# Fitting a nanobody to holo-[acyl-carrier-protein] synthase

A surface that mixes oily and charged side chains poses a chemical problem: a binder must cover the former without stranding the latter away from water. This site on holo-[acyl-carrier-protein] synthase from Anaerolineae has acidic residues, an arginine and several aromatic rings. The binder was a 119-residue nanobody, numbered sequentially along its chain rather than by an antibody scheme.

Target: MVLGVGIDIVEIKEIADSIQNEAFLRRVFTHAELKAVERYRNKAEHLAGKFAAKEAFMKAIGAGIQQEVWFTQIEVLSDESGKPHIHASGEAEKRMKETNAAQIHVSISHAGDVAVAVVILDR

Starting nanobody: QVKLQESGGGLVQPGESLTLSCAVSVRRISLFNLGWYRQAPGKQREMVASIALMIRTTYLDSVKGRFTVSRDNTKNTVKLQMNSLKPEDTAIYYCNAIRFKSKDTVSYWGQGTQVTVSS

A model of the two together, with the target as the first chain:
Amino acid sequence: MVLGVGIDIVEIKEIADSIQNEAFLRRVFTHAELKAVERYRNKAEHLAGKFAAKEAFMKAIGAGIQQEVWFTQIEVLSDESGKPHIHASGEAEKRMKETNAAQIHVSISHAGDVAVAVVILDR
Amino acid sequence: QVKLQESGGGLVQPGESLTLSCAVSVRRISLFNLGWYRQAPGKQREMVASIALMIRTTYLDSVKGRFTVSRDNTKNTVKLQMNSLKPEDTAIYYCNAIRFKSKDTVSYWGQGTQVTVSS
Repeated sequence: MVLGVGIDIVEIKEIADSIQNEAFLRRVFTHAELKAVERYRNKAEHLAGKFAAKEAFMKAIGAGIQQEVWFTQIEVLSDESGKPHIHASGEAEKRMKETNAAQIHVSISHAGDVAVAVVILDR
Repeated sequence: QVKLQESGGGLVQPGESLTLSCAVSVRRISLFNLGWYRQAPGKQREMVASIALMIRTTYLDSVKGRFTVSRDNTKNTVKLQMNSLKPEDTAIYYCNAIRFKSKDTVSYWGQGTQVTVSS
């Protein structure tokens, strides 16, 4: 049973500008996420995908602003096959459970200048 | 250059509500820390409400429970819902946006909108 859906599209260039700022980088991405992109020469593209996934997750758990939810509480990492997964912690996890969701599905794609992510919350 | 334009101010009676809106001339406001500040005559400008990178909200203690800040990424607007207004809320309200870029943190301000709560 689908309990929430979120989609986000972000311009890679805007993320590329923002990730040059260390405060933005540390406030938005976990250490594991930053480490996971070290091997790519197109780091901004991959981080833009993770950013879009975090925003899509926020949209999926509800409209508006969620107090005390941090971007780092929405961790986006890939498994061995390259499939992305979201691990929610802290307030992000609490808000997800308030929707009665048990599973988080995420898909990320890049095309040209943009990254897109979709998140589905499922029972 | 980022431009901020406030609207929605006016004259109201105590206990009434107003909604302030701020249009932000950027492609995506979710990359900004956003806030509302106010300044009454003879007083320093004070933070009323803020949204840190679209997620965390912070409020001035005297407005908690009465004011709600929110954003609309589709319209690139930030709003302040002001309920149960009191004469002490009378001030010019300013929209503020802060962008983290490279080595810079850049702050942008609107021109302000007057809110007057009659006594």

All structures and binding outcomes here are computed predictions, with no experiments behind them. Each variant was built from the running best, initially the starting nanobody.

## The face around target Phe24

With leucine 53 to phenylalanine, the binder was predicted to bind about as avidly as the running best. In CDR2, leucine had packed against target Phe24, Arg27 and Phe71. The ring kept Phe24 and Arg27 but traded Phe71 for Ala23, apparently an even exchange. Leucine stayed.

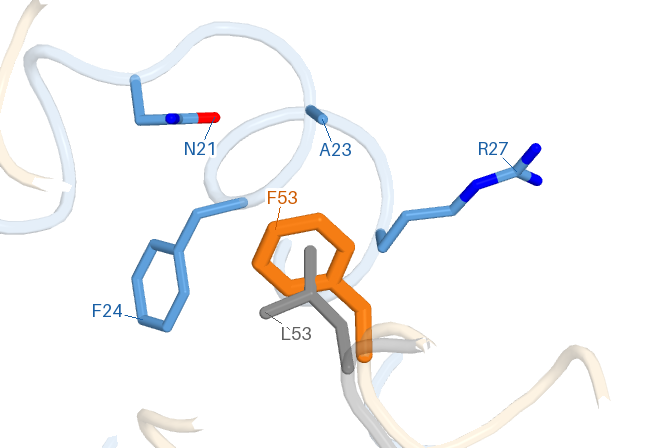
Leucine 53 to phenylalanine near target Phe24 and Arg27, with the old binder laid onto the new pose (old side chain gray, new orange, target residues blue). Dashes in these pictures mark polar contacts in a single prediction; the text follows the consensus of the predictions, so the two can differ.

Predicted binding after leucine 31 to isoleucine, isoleucine 51 to asparagine and arginine 99 to lysine was worse. Binder Leu31 had rested against target Glu14, Phe24 and Phe51, Ile51 had grazed target Ile65, and Arg99 had hydrogen-bonded to target Ser18. No reliable pose emerged to show which edit mattered, and none was kept.

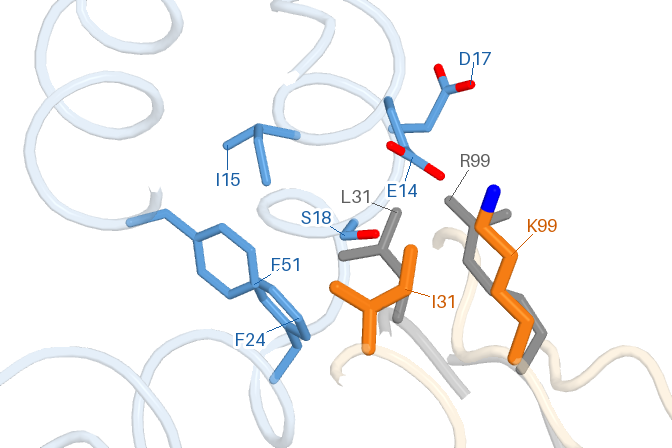
Leucine 31 to isoleucine and arginine 99 to lysine, with target Glu14, Ser18, Phe24 and Phe51.

The variant with arginine 28 to phenylalanine and leucine 53 to alanine was predicted to be the weaker binder and was dropped. In CDR1, Arg28 had formed a salt bridge with target Asp8 and a hydrogen bond to the Ile9 backbone. Phenylalanine can do neither, and alanine offers target Phe24 little surface. Either loss could have mattered, but the pose was too uncertain to tell.

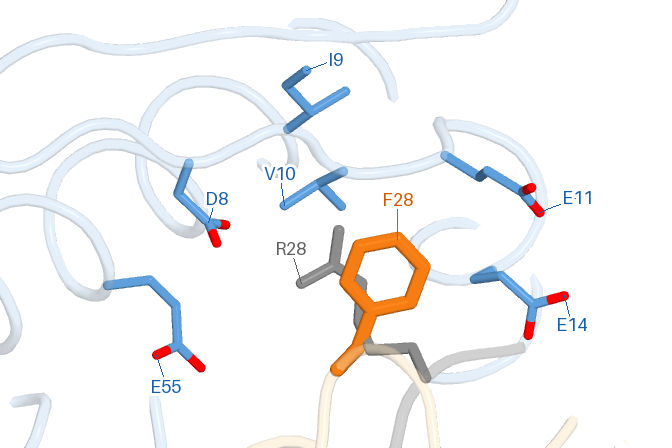
Arginine 28 to phenylalanine, with target Asp8, Ile9 and Val10.

With leucine 53 to aspartate, aspartate 104 to proline and threonine 105 to glycine, the modelled complex seemed more loosely bound and could not be placed confidently. Aspartate brought charge to a position that had packed on aromatic rings. In CDR3, Asp104 had made a backbone hydrogen bond to target Asn21, while Thr105 had no steady contact. All three edits were discarded.

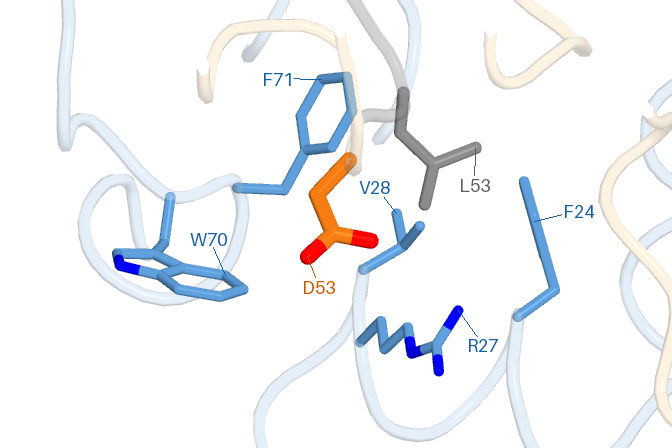
Leucine 53 to aspartate, laid onto the earlier design's pose beside target Phe24, Arg27 and Phe71.

## The Trp70 loop and the stretch from target Asp17 to Asn21

Changing isoleucine 55 to serine raised predicted affinity. Isoleucine had packed on target Val69, Trp70 and Phe71. Serine still touched Trp70 and added a backbone hydrogen bond to it, suggesting that a small residue let CDR2 settle better against this loop. This became the running best.

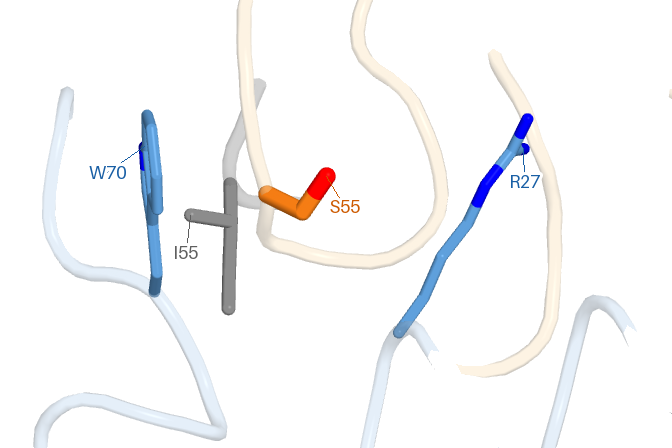
Isoleucine 55 to serine near target Arg27 and Trp70, with the old binder laid onto the new pose.

The binder with arginine 99 to serine and aspartate 104 to leucine was expected to bind about as well as the running best. Position 99 lost its hydrogen bond to target Ser18, and position 104 only brushed target Asn21 either way. New packing by binder Phe100 on target Phe24, and binder Lys103 on target Gln20, may have compensated. Neither edit was retained.

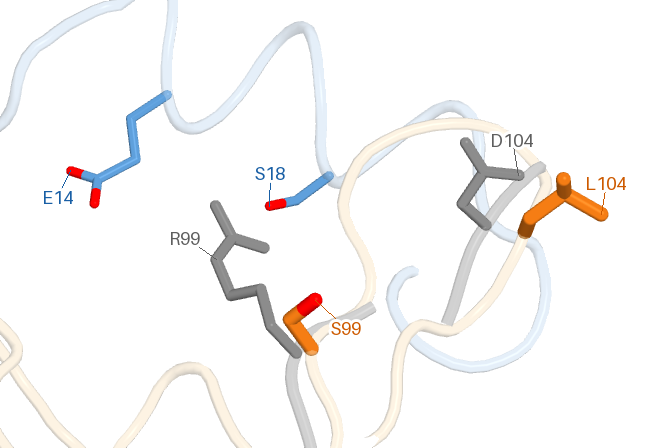
Arginine 99 to serine and aspartate 104 to leucine, with target Glu14 and Ser18.

After arginine 56 to glutamate, phenylalanine 100 to tyrosine and serine 102 to arginine, predicted binding was better. Glu56 still packed on target Trp70 but removed a positive charge near target Arg27. Where phenylalanine had touched only target Asn21, Tyr100 also reached Ala23 and Phe24, hydrogen-bonded to Arg27 and made a backbone hydrogen bond to Ser18. Arg102 kept a backbone pairing with target Asp17 but lost the bond to Asn21. Less repulsion and broader contact plausibly both helped, and all three edits were carried forward.

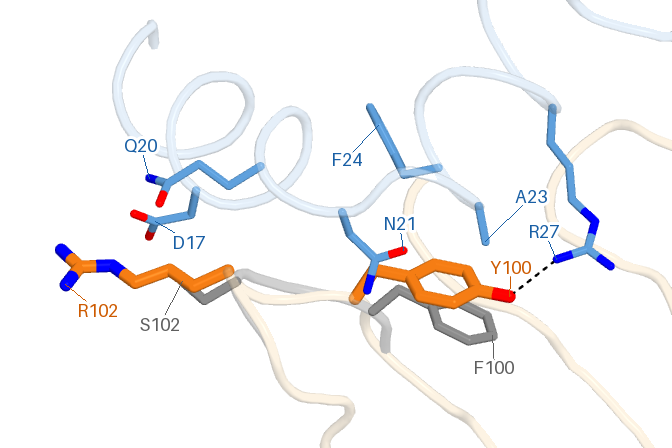
Phenylalanine 100 to tyrosine and serine 102 to arginine, with target Asp17, Asn21, Phe24 and Arg27.

## Around target Glu55 and Phe71

The variant with arginine 28 to glutamate, leucine 53 to serine and arginine 102 to serine was a far weaker binder in the prediction and was rejected. Arg28 had bridged target Asp8 and Glu55, so glutamate would probably face repulsion there. Ser53 offered less nonpolar surface, while position 102 had been binding through its backbone. Without a dependable pose, these effects could not be separated.

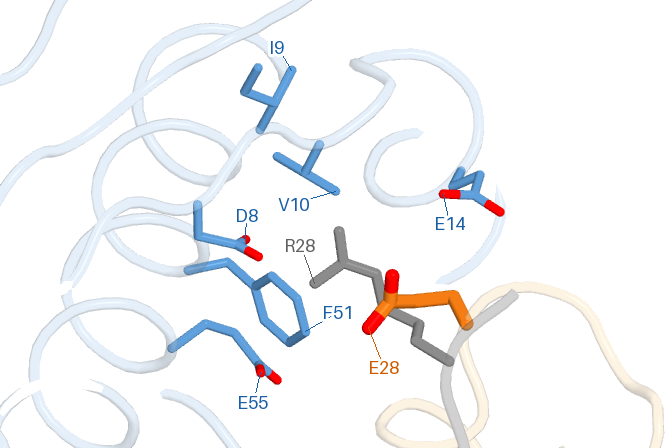
Arginine 28 to glutamate, laid onto the earlier design's pose beside target Asp8 and Glu55.

With serine 30 to phenylalanine, methionine 54 to serine and arginine 102 to tyrosine, the computed complex seemed far looser. Phenylalanine could not replace Ser30's hydrogen bond to target Glu55, and serine was probably too short to match Met54's packing on target Met58 and Phe71. Whether position 102 still paired with target Asp17 was unclear, as the binding geometry was unresolved. The running best stood.

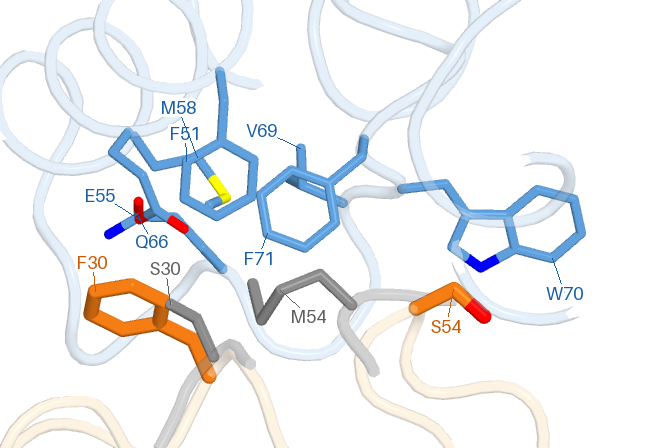
Methionine 54 to serine and serine 30 to phenylalanine, with target Glu55, Met58 and Phe71.

Combining serine 30 to tyrosine with leucine 53 to methionine sharply lowered predicted affinity, so neither was kept. Methionine preserved the oily character facing target Phe24, while tyrosine put a bulky ring where serine had bonded to target Glu55. Crowding at position 30 is plausible, though no trustworthy pose supported it.

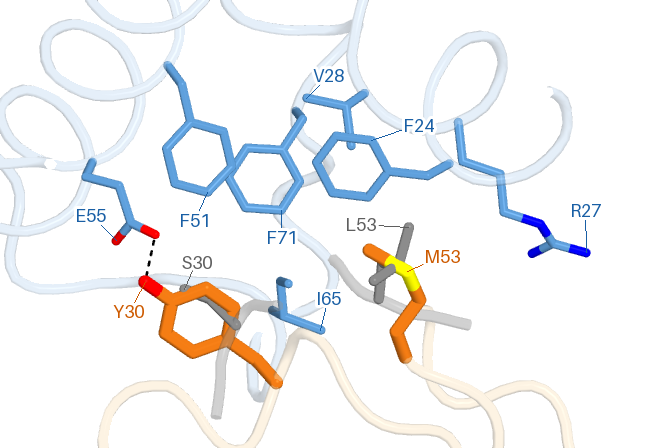
Leucine 53 to methionine and serine 30 to tyrosine, with target Phe24, Arg27 and Glu55.

With methionine 54 to arginine, the binder was expected to bind less avidly. Arginine kept the packing on target Met58 and Phe71 and the backbone pairing with Phe71, and added Trp70 packing and a hydrogen bond to the Gln66 backbone. Those contacts do not explain the decline, although partly burying a charge may have been costly. Methionine remained.

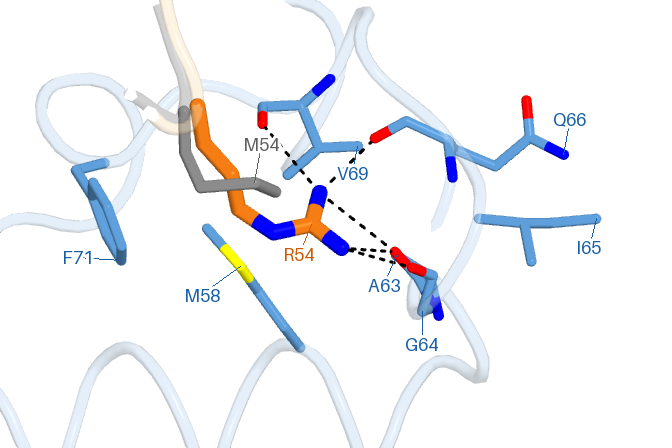
Methionine 54 to arginine, with target Met58, Gln66 and Phe71.

## Target Arg27, Trp70 and their neighbours

Predicted binding after alanine 52 to isoleucine and threonine 57 to isoleucine was far better. Ile52 offered a larger surface to target Arg27, and Ile57 packed on target Trp70, where threonine had made no steady contact. Target Arg27 gained a hydrogen bond from binder Ser55 and lost the one from Tyr100, while binder Arg28 gained a salt bridge to target Glu14. Fuller packing seems to have reseated the loops, and the pair entered the running best.

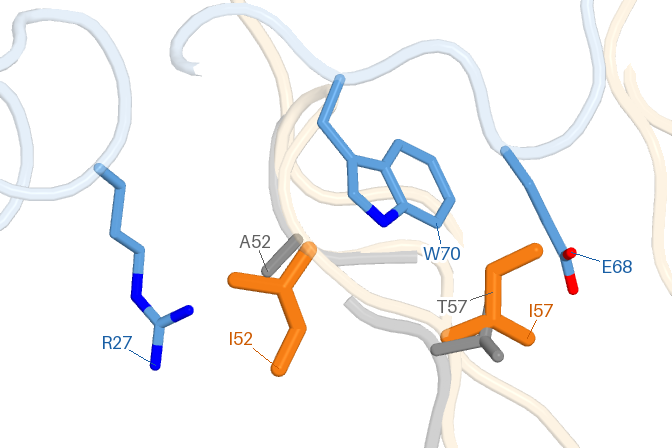
Alanine 52 to isoleucine and threonine 57 to isoleucine, with target Arg27 and Trp70.

The variant with isoleucine 57 to threonine and tyrosine 100 to phenylalanine was modelled as a much weaker binder. Thr57 let go of target Trp70, and Phe100 kept Asn21 but lost Ser18 and Phe24. Either reversal could have driven the loss, and both were rejected.

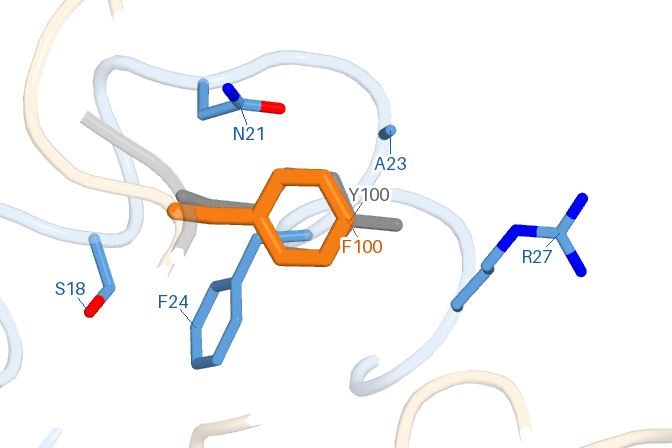
Tyrosine 100 to phenylalanine, with target Ser18, Asn21 and Phe24.

With leucine 53 to tyrosine, the predicted complex seemed much more loosely bound. Tyrosine still packed on target Phe24 and Arg27, but binder Met54 lost target Met58, Ser55 lost its hydrogen bond to target Arg27, and Arg28 lost target Glu14. Since phenylalanine had been tolerated earlier, the hydroxyl or the since-altered CDR2 may have made this ring harder to accommodate. Leucine was retained.

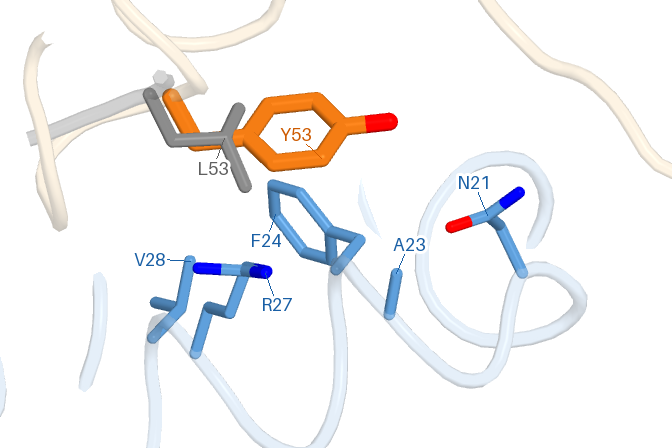
Leucine 53 to tyrosine, with target Ala23, Phe24 and Arg27.

Together, leucine 31 to glutamine and arginine 102 to leucine greatly reduced computed affinity and were set aside. Leu31 had nestled against target Glu14, Ile15, Phe24 and Phe51, a mostly oily setting likely to disfavor an amide. Arg102 had paired with target Asp17 and packed on Gln20. The new contacts could not be modelled reliably.

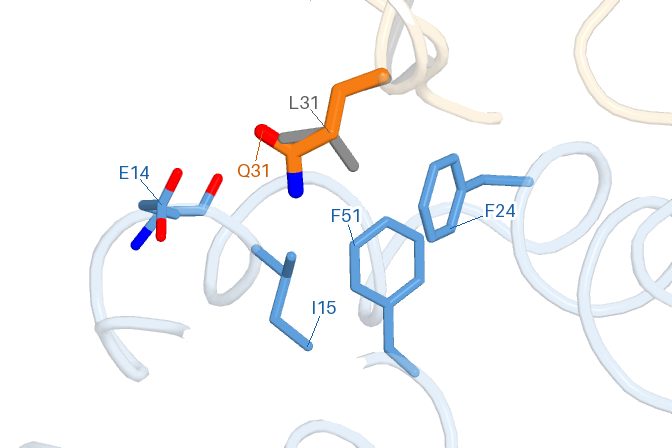
Leucine 31 to glutamine, laid onto the earlier design's pose beside target Ile15, Phe24 and Phe51.

The binder with arginine 28 to threonine, serine 55 to isoleucine and glutamate 56 to methionine was expected to bind far less avidly. Thr28 lost the salt bridges to target Asp8, Glu14 and Glu55. Ile55 shifted from target Arg27 to Trp70, and Met56 gave up glutamate's salt bridge to that arginine. Losing charge pairing in both loops probably contributed, and the edits were dropped.

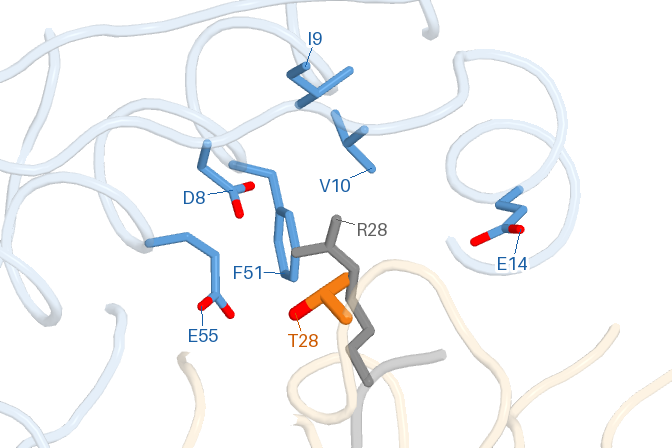
Arginine 28 to threonine, with target Asp8, Glu14 and Glu55.

After methionine 54 to leucine and serine 55 to tyrosine, predicted binding was worse, and the running best held. Leu54 still packed on target Met58 and Phe71 but lost the backbone pairing. Tyr55 left target Arg27 for Trp70, which Leu54 now touched too, while binder Ile57 lost Trp70. The newcomers may have displaced a better-fitting contact.

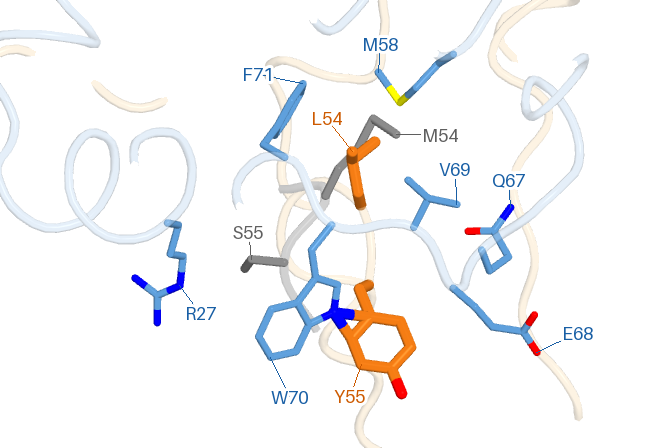
Methionine 54 to leucine and serine 55 to tyrosine, with target Arg27, Met58, Trp70 and Phe71.

## What this target wants

The best design carried Ile52, Ser55, Glu56, Ile57, Tyr100 and Arg102. It had a confidently modelled interface and was predicted to bind far better than the start.

Final nanobody: QVKLQESGGGLVQPGESLTLSCAVSVRRISLFNLGWYRQAPGKQREMVASIILMSEITYLDSVKGRFTVSRDNTKNTVKLQMNSLKPEDTAIYYCNAIRYKRKDTVSYWGQGTQVTVSS

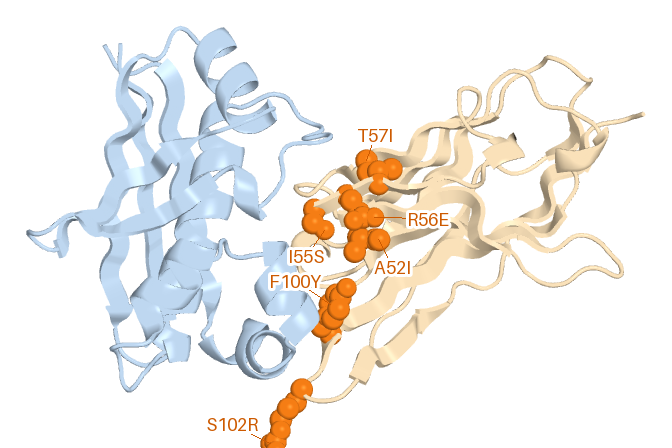
The final complex, with the target pale blue, the binder pale orange and side chains that differ from the start as orange spheres.

In CDR1, the predictions favor arginine at 28 for target Asp8, Glu14 and Glu55, a small hydrogen-bonding residue at 30 for Glu55, and leucine at 31 against Ile15, Phe24 and Phe51. In CDR3, they favor tyrosine at 100 across target Ser18, Asn21 and Phe24, with backbone at 102 pairing with Asp17.

In CDR2, they favor nonpolar side chains: Ile52 and Leu53 against target Arg27 and, for Leu53, Phe24; Met54 against target Met58 and Phe71; and Ile57 against target Trp70. A small Ser55 and an acidic Glu56 provide polar partners for target Arg27.

Single edits argue against tyrosine at 53, arginine at 54 and isoleucine at 55. Combined edits, less conclusively, argue against losing the charge at 28, placing rings at 30 or 55, and putting polar side chains at 31 or 53.